# Mutating an antibody Fv against a DUF1492 domain-containing protein

The target is a DUF1492 domain-containing protein from Catenibacterium mitsuokai.

Target sequence: MSRVKEQLENYRFLKERVEYLENRLVNVKAISYSSYGSTGIPKTKQDLILEKDELIKEMDETRRLVYSIKDTKLRCILCYRYLDGMTIEQVADEMNYSAHHVWKMLRDALSELENAHKCT

Starting Fv, numbered sequentially along each chain: VH: EVQLVESGAEVKKPGASVKVSCKASGYNSTKDILTWVRQAPGQGLEWMGWINLNSGRTNYAQRLQGRVTMTTDTSTSTAYMELRSLRSDDTAVYYCARNFPVSGIGPTDALDPWGQGTLVTVSS VL: DIQMTQSPSSLSASVGDRVTITCRASQSIDSPLNWYQQKPGKAPKLLISAASSLQSGVPSRFSGSGSGTDFTLTISSLQPDDFATYYCQQNLVSPYTFGQGTKLEIK

Computed backbone of the complex, before any changes:
Amino acid sequence: MSRVKEQLENYRFLKERVEYLENRLVNVKAISYSSYGSTGIPKTKQDLILEKDELIKEMDETRRLVYSIKDTKLRCILCYRYLDGMTIEQVADEMNYSAHHVWKMLRDALSELENAHKCT
Amino acid sequence: EVQLVESGAEVKKPGASVKVSCKASGYNSTKDILTWVRQAPGQGLEWMGWINLNSGRTNYAQRLQGRVTMTTDTSTSTAYMELRSLRSDDTAVYYCARNFPVSGIGPTDALDPWGQGTLVTVSS
Amino acid sequence: DIQMTQSPSSLSASVGDRVTITCRASQSIDSPLNWYQQKPGKAPKLLISAASSLQSGVPSRFSGSGSGTDFTLTISSLQPDDFATYYCQQNLVSPYTFGQGTKLEIK
């Protein structure tokens, strides 16, 4: 499986992990600030912030990859599929296409991304 | 993790209706596609149709058109499948399953996870 | 509608055997072909997506291949846990039909 396709498919797991970390930070922040006052951040909270920031950087890289596609329709379909985590039938609903047409457009978009990255 | 829990077994007479529920739990989007699949005793899997839980749009198998209605209650994360004018050959286990984007060489979706199944027995 | 025909309908094999199950589509479907395993009294479980992509937690002795109309599920060395019925499903165009199933019995 190509590196581009793996990067796209990983985005939803990064997004889920960031959402988990954000929820943890709300709970840790509430407890930790009452324990340390306004000046300290516990190492556990600091570790969560650092992990979240690193994941967000990785998510930004994937978004830039999708945004590099010039064709607006192909770019939108990649956003729905890989950034929003939609099924093909959901994308078809959003764009008023048949599911088969969406499938073909996804194949074209992936091929374009893979070709753009062969020269790196 | 998403889990799908279906309602309990039912016994019905010919001509009646049945309404099977499927409750989703765990972190998920309200935009999921939920598919219904049935299996008569000793038989294979039959695709019945799907509902888009966000839009309420449906797609039904032609054989069932006019007898099946799929609905959703987003406030309880519960989907329903109603089959009307029951016949003895509607005796089956009825599954709900989430249509989910999966990894692969080409873009595709698959059914994962599945509910535990609801036995509906139609007898006189 | 696209009809999915599995072969054989049933087979018996010994632990350690290489087992091959085929699925043929009535029209070309490219690669959206999924394989499911179902044990008695249980819901089906996804094994393989997109003809060849192994799902997380599925043993590496399972593999899938094919494109277009002819698809194959292979178990390289049969284990006792593999006793089940196997279904293919095309997921290119609605209705997303299943094959009739292949029952695998362990000798």

Every structure here is modelled, and every verdict on binding is a prediction from that model rather than a measurement.

## VH T108S

Q: VH T108, in CDR-H3, hydrogen-bonds to target R81 through its backbone. Does removing its methyl group matter?

A: Computed binding goes down, so the starting design remains the running best. Serine keeps the backbone bond, but VH S103 loses its hydrogen bond to target E9. The branched threonine may help shape the loop.

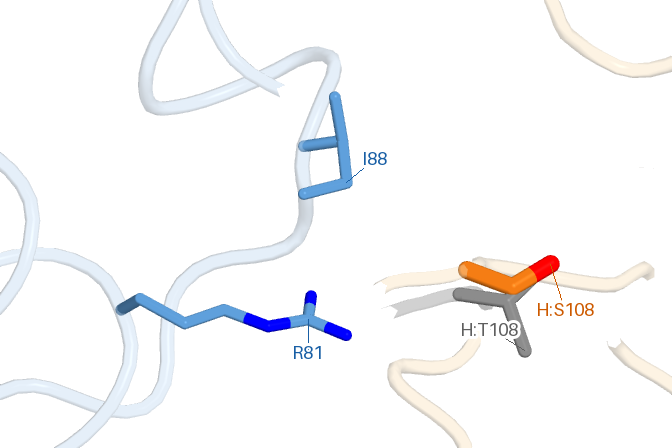
VH T108S near target R81 and I88, with the old side chain gray, the new one orange and target residues blue. The close-ups each come from a single predicted structure, whose polar contacts are dashed; the discussion ignores those that don't recur across predictions.

## VL P32L and VL Y96R

Q: VL P32, in CDR-L1, rests against target W103, while VL Y96, in CDR-L3, packs and hydrogen-bonds with target E89. How do leucine and arginine fare?

A: The mutant scores far below the running best and has no reliable placement on the target. Arginine could in principle pair with E89, but either mutation may spoil a close fit.

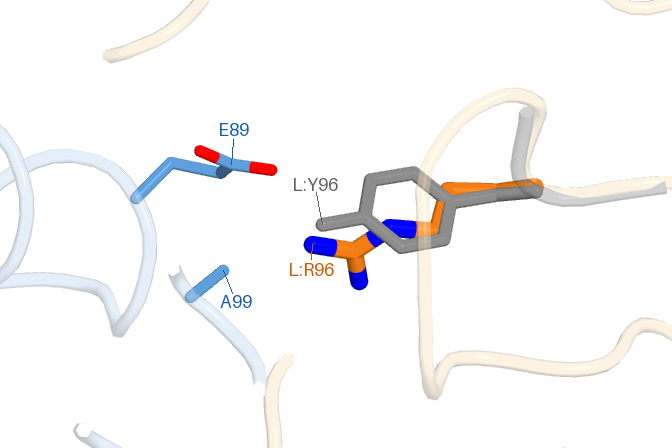
VL Y96R, overlaid on the earlier pose, with target E89 and A99.

## VH S103G and VH D109E

Q: In CDR-H3, VH S103 hydrogen-bonds to target E9. VH D109 forms a salt bridge with target R81, contacts T87 and I88, and hydrogen-bonds to the I88 backbone. What follows from removing one side chain and lengthening the other?

A: A large predicted loss follows, and the docking becomes uncertain. Glycine lacks the hydroxyl, and glutamate may overreach despite keeping the charge. Their effects cannot be separated.

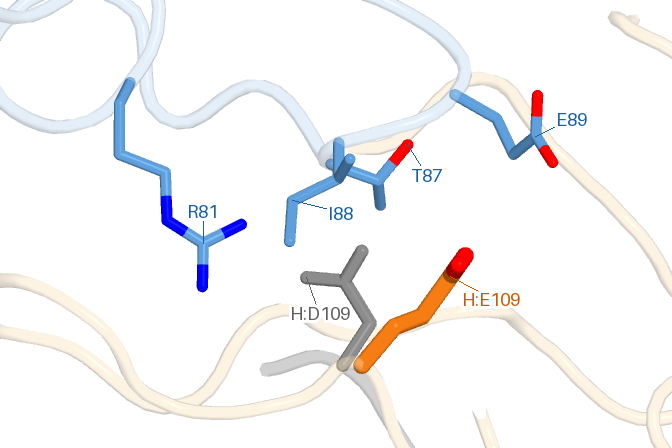
VH D109E, overlaid on the earlier pose, with target R81, T87, I88 and E89.

## VH P107R

Q: VH P107, in CDR-H3, lies against target W103 and L106, and its backbone hydrogen-bonds to W103. Does arginine suit this site?

A: The modelled interface deteriorates sharply, leaving no dependable pose. A positive charge is probably unwelcome on this hydrophobic patch, which has target K5, R81 and R107 nearby.

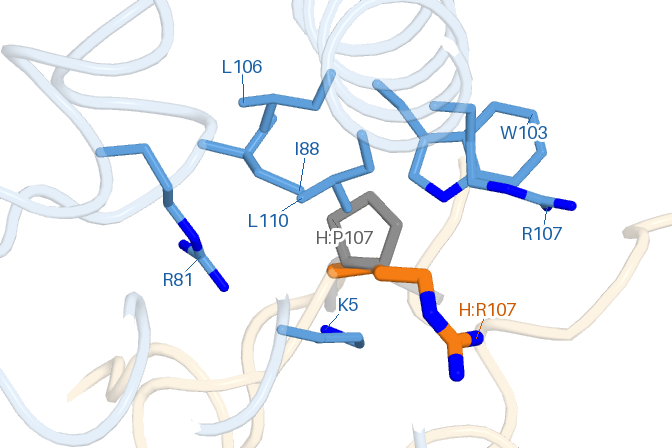
VH P107R, overlaid on the earlier pose, among target K5, R81, W103, L106 and R107.

## VH P101W and VH P107L

Q: VH P101, in CDR-H3, contacts target R81 and T87, and VH P107 contacts target W103 and L106. What do larger hydrophobic residues do?

A: The mutant is far inferior by the score, and its position is unresolved. Tryptophan may crowd the interface, or replacing both prolines may loosen the loop. Leucine's own effect is unknown.

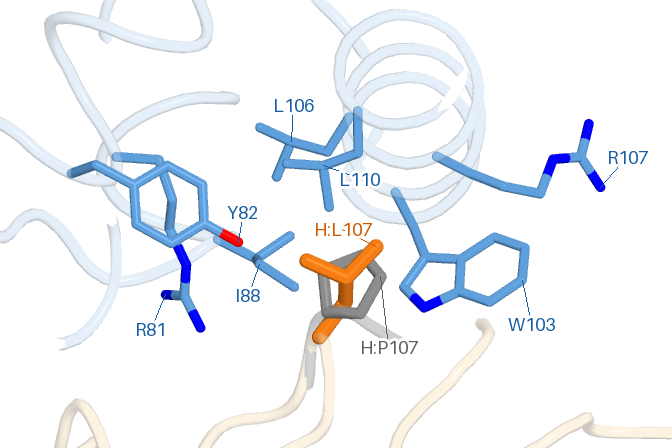
VH P107L among target R81, I88, W103, L106 and L110.

## VH D109E and VL L92Y

Q: VH D109 pairs with target R81, and VL L92, in CDR-L3, sits against target H100 and W103. How does glutamate fare alongside a new aromatic ring?

A: Computed binding drops steeply, with no trustworthy complex. Both mutants carrying VH D109E behave this way, which casts suspicion on glutamate, though neither tests it alone.

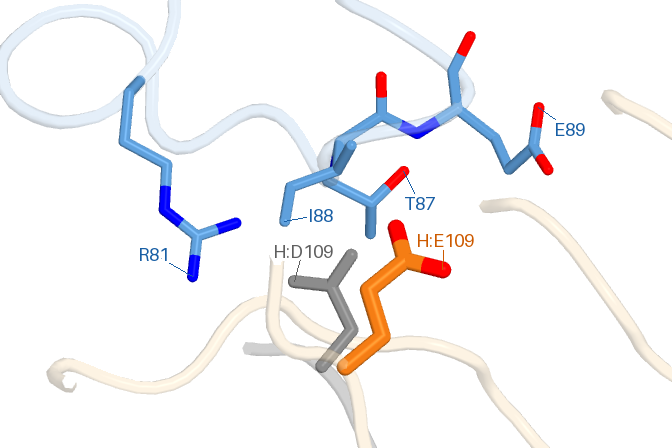
VH D109E, overlaid on the earlier pose, beside target R81, T87 and I88.

## VH Y27F

Q: VH Y27, in CDR-H1, makes no consistent contact with the target. What happens without its hydroxyl?

A: The result is a large predicted loss and an uncertain pose. The contacts do not explain this, although the hydroxyl might support the antibody's own loop structure.

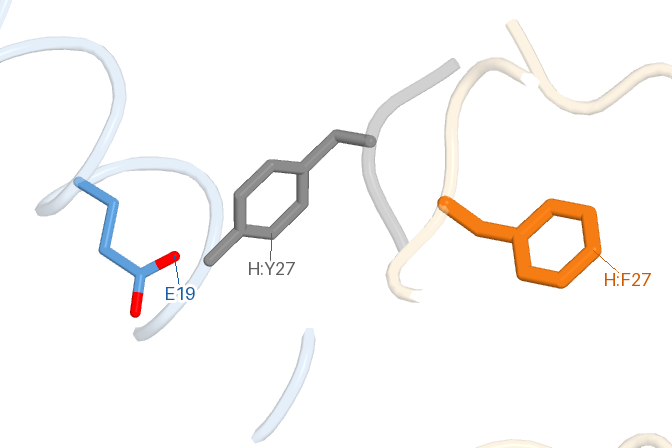
VH Y27F, overlaid on the earlier pose, with target E19.

## VH N52T

Q: VH N52, in CDR-H2, hydrogen-bonds to target D93. How does another small polar residue compare?

A: Threonine scores far below asparagine, and the model cannot place the Fv with confidence. The shorter, branched side chain may not reach D93 as the amide does.

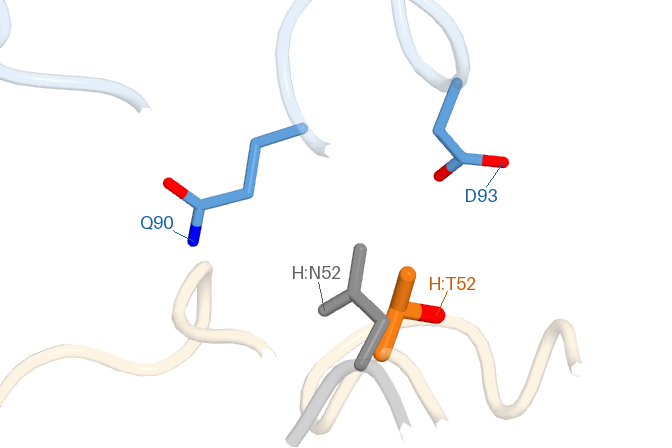
VH N52T near target Q90 and D93.

## VH P107Y and VL L92M

Q: VH P107 touches target W103 and L106, while VL L92 touches target H100 and W103. What do tyrosine and methionine bring to this patch?

A: The modelled interface deteriorates badly and no clear pose emerges. Tyrosine may be too bulky, or methionine may fit less snugly than leucine.

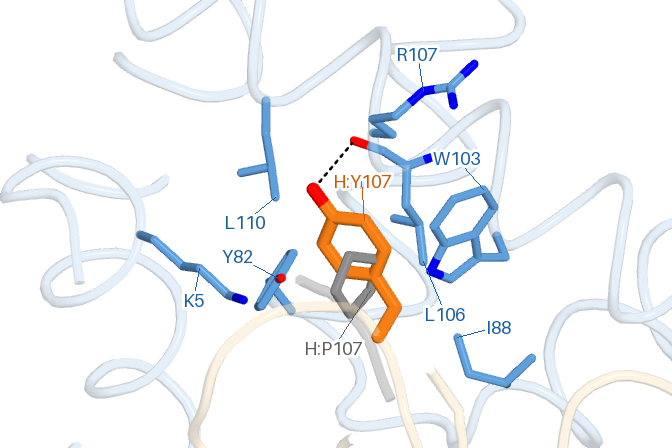
VH P107Y among target K5, Y82, W103, L106 and L110.

## VH P101L and VH D109Y

Q: VH P101 and VH D109 both contact target R81 and T87, with the aspartate supplying a salt bridge. How do leucine and tyrosine compare?

A: They are far inferior by the score, with no reliable docking. Tyrosine cannot form the salt bridge, a plausible cause, but losing the proline may also contribute.

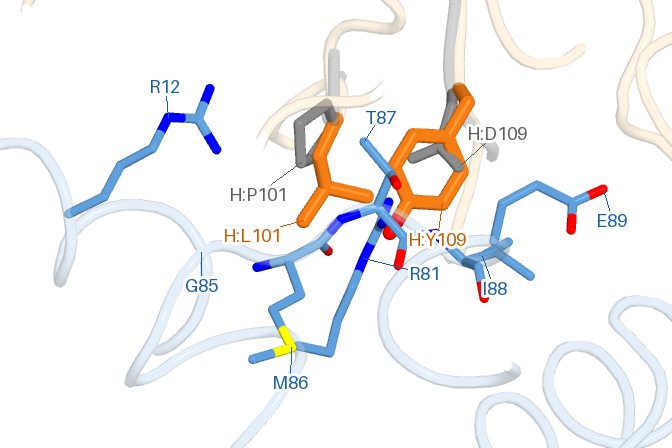
VH D109Y and VH P101L, overlaid on the earlier pose, near target R12, R81, T87 and I88.

## VH I105M

Q: VH I105, in CDR-H3, only grazes target K5. What does a longer, unbranched side chain do?

A: Computed binding is essentially unchanged, and the mutation is not kept. Methionine reaches target M1, but contact with a possibly mobile chain end seems to add little.

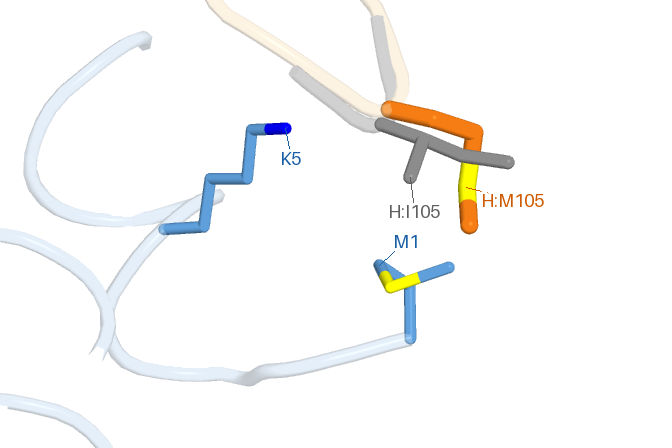
VH I105M beside target M1 and K5.

## VH N99Y and VL L92E

Q: VH N99, in CDR-H3, lies against target T87, and VL L92 against target H100 and W103. What comes of a ring at the first site and a charge at the second?

A: The mutant scores below the running best. Tyrosine still contacts T87. Glutamate hydrogen-bonds to H100 but gives up the packing on H100 and W103, and VL V93 also loses contact with H100. The lost packing may outweigh the new bond, though tyrosine could share responsibility.

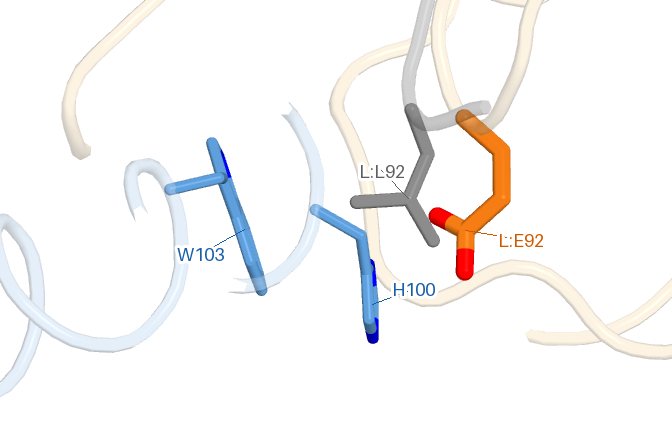
VL L92E beside target H100 and W103.

## VH G104D

Q: VH G104, in CDR-H3, hydrogen-bonds to target K5 through its backbone. What does an acidic side chain do near that lysine?

A: Computed binding goes down sharply, and the pose is no longer dependable. The loop may need glycine's backbone freedom, or nearby target E9 may repel the aspartate.

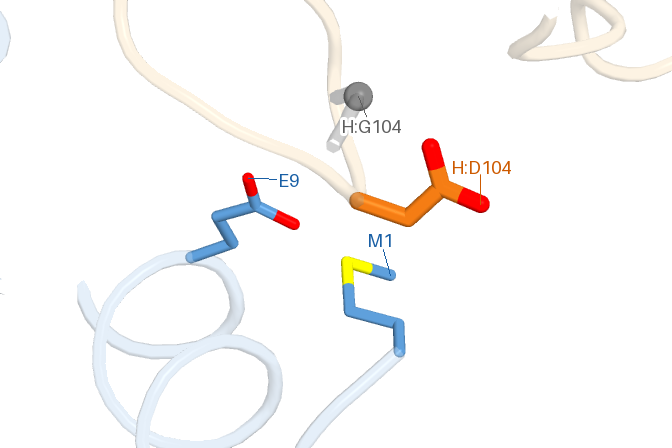
VH G104D, overlaid on the earlier pose, with target M1 and E9.

## VL Y96L

Q: VL Y96 meets target E89 with both packing and a hydrogen bond. How does leucine do in its place?

A: It brings a large predicted loss and leaves the complex ill defined. Since leucine and the earlier mutant with arginine both fare poorly, the combination of ring and hydroxyl probably matters.

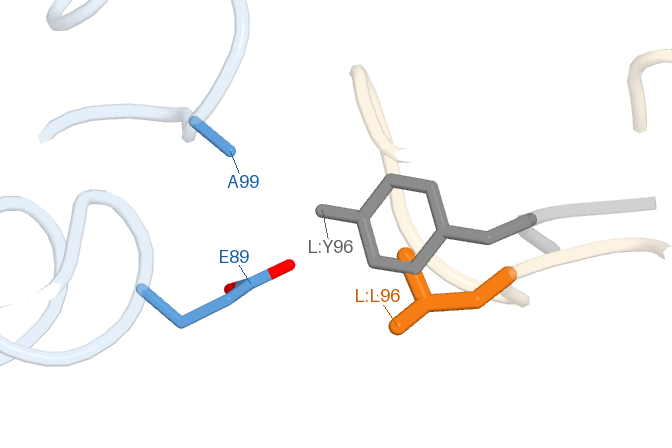
VL Y96L near target E89 and A99.

## VH I105Q

Q: VH I105 makes only glancing contact with target K5. What does a neutral, polar side chain change?

A: The modelled interface improves, and this mutant becomes the running best. Glutamine also just brushes K5, so contacts do not explain the gain. An amide may suit an exposed position better than hydrophobic isoleucine or methionine.

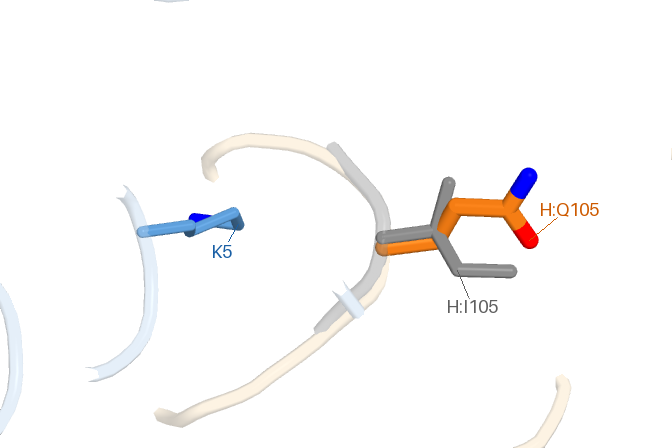
VH I105Q beside target K5.

## VH W50R

Q: With VH I105Q in place, VH W50 in CDR-H2 is next. It packs against target E89, so how does an oppositely charged partner for that glutamate fare?

A: The mutant scores far below the running best and lacks a credible pose. The broad indole ring probably provides a fit that flexible arginine cannot reproduce.

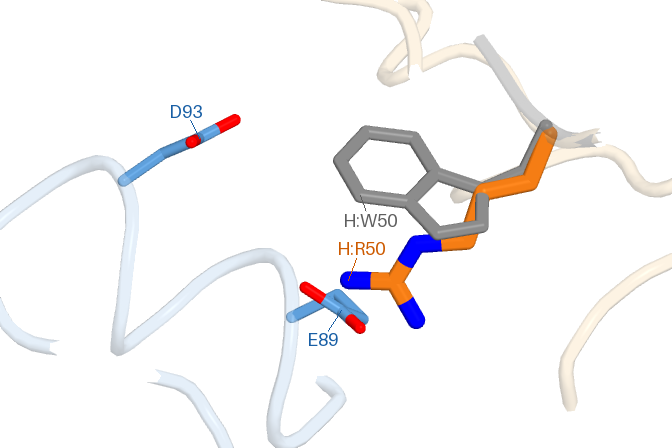
VH W50R, overlaid on the earlier pose, with target E89 and D93.

## VH I33L and VH P107I

Q: VH I33, in CDR-H1, contacts target E89 and Q90, while VH P107 contacts target W103 and L106. What do leucine and isoleucine do when added to VH I105Q?

A: Computed binding goes up, and both mutations join the running best. VH L33 keeps the same partners. VH I107 retains the W103 backbone bond and the earlier packing, and extends to target R107 and L110.

Elsewhere in the loop, VH G104 and VH G106 gain backbone hydrogen bonds to target E9 and K5, respectively. VH F100 loses contact with target R12, and VH S103 loses its hydrogen bond to E9. Isoleucine may fill the hydrophobic patch better than proline while avoiding arginine's charge and tyrosine's bulk. The earlier leucine came with VH P101W, so it offers no clean comparison, and neither mutation here is tested alone.

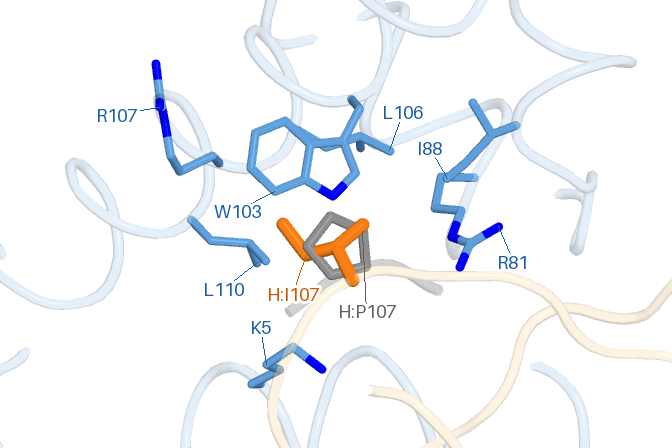
VH P107I among target W103, L106, R107 and L110.

## The overall best design

The best design carries VH I33L, VH I105Q and VH P107I. It is far superior to the start by the score, with a confidently modelled interface.

Final sequence: VH: EVQLVESGAEVKKPGASVKVSCKASGYNSTKDLLTWVRQAPGQGLEWMGWINLNSGRTNYAQRLQGRVTMTTDTSTSTAYMELRSLRSDDTAVYYCARNFPVSGQGITDALDPWGQGTLVTVSS VL: DIQMTQSPSSLSASVGDRVTITCRASQSIDSPLNWYQQKPGKAPKLLISAASSLQSGVPSRFSGSGSGTDFTLTISSLQPDDFATYYCQQNLVSPYTFGQGTKLEIK

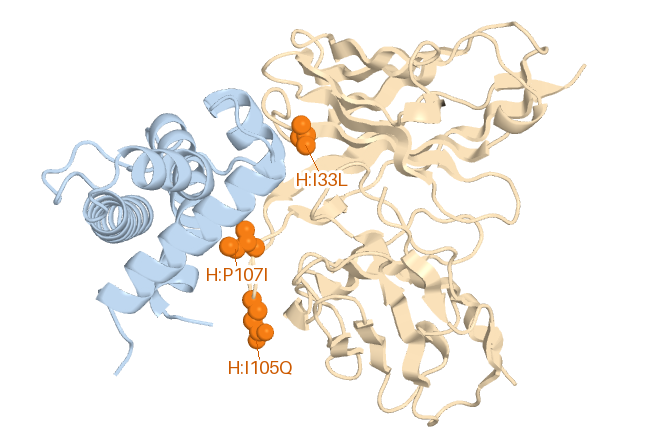
The whole final complex, with the target pale blue, the binder pale orange and side chains that differ from the start as orange spheres.

## What this target wants from a binder

On the target's W103, L106 and L110 patch, the predictions favor a branched hydrophobic residue, with isoleucine at VH 107 in the best design. VL P32 and VL L92 also cover W103. Around target R81, T87 and I88, they favor keeping the short, acidic VH D109, along with VH P101 and VH T108.

Target E89 appears to prefer the aromatic VH W50 and VL Y96, with aliphatic packing from VH 33. Target D93 takes polar partners: VH N52, VH S55 and a salt bridge from VH R57. Near target K5 and E9, the predictions favor glycine at VH 104 for backbone hydrogen bonding and glutamine at the lightly engaged VH 105.

The predictions disfavor replacing the aromatic rings at E89, adding charge at VH 104 or VH 107, and, less certainly, enlarging VH D109. Even conservative mutations call for care, since VH T108S, VH N52T and VH Y27F each lower computed binding, the last at a position with no steady target contact.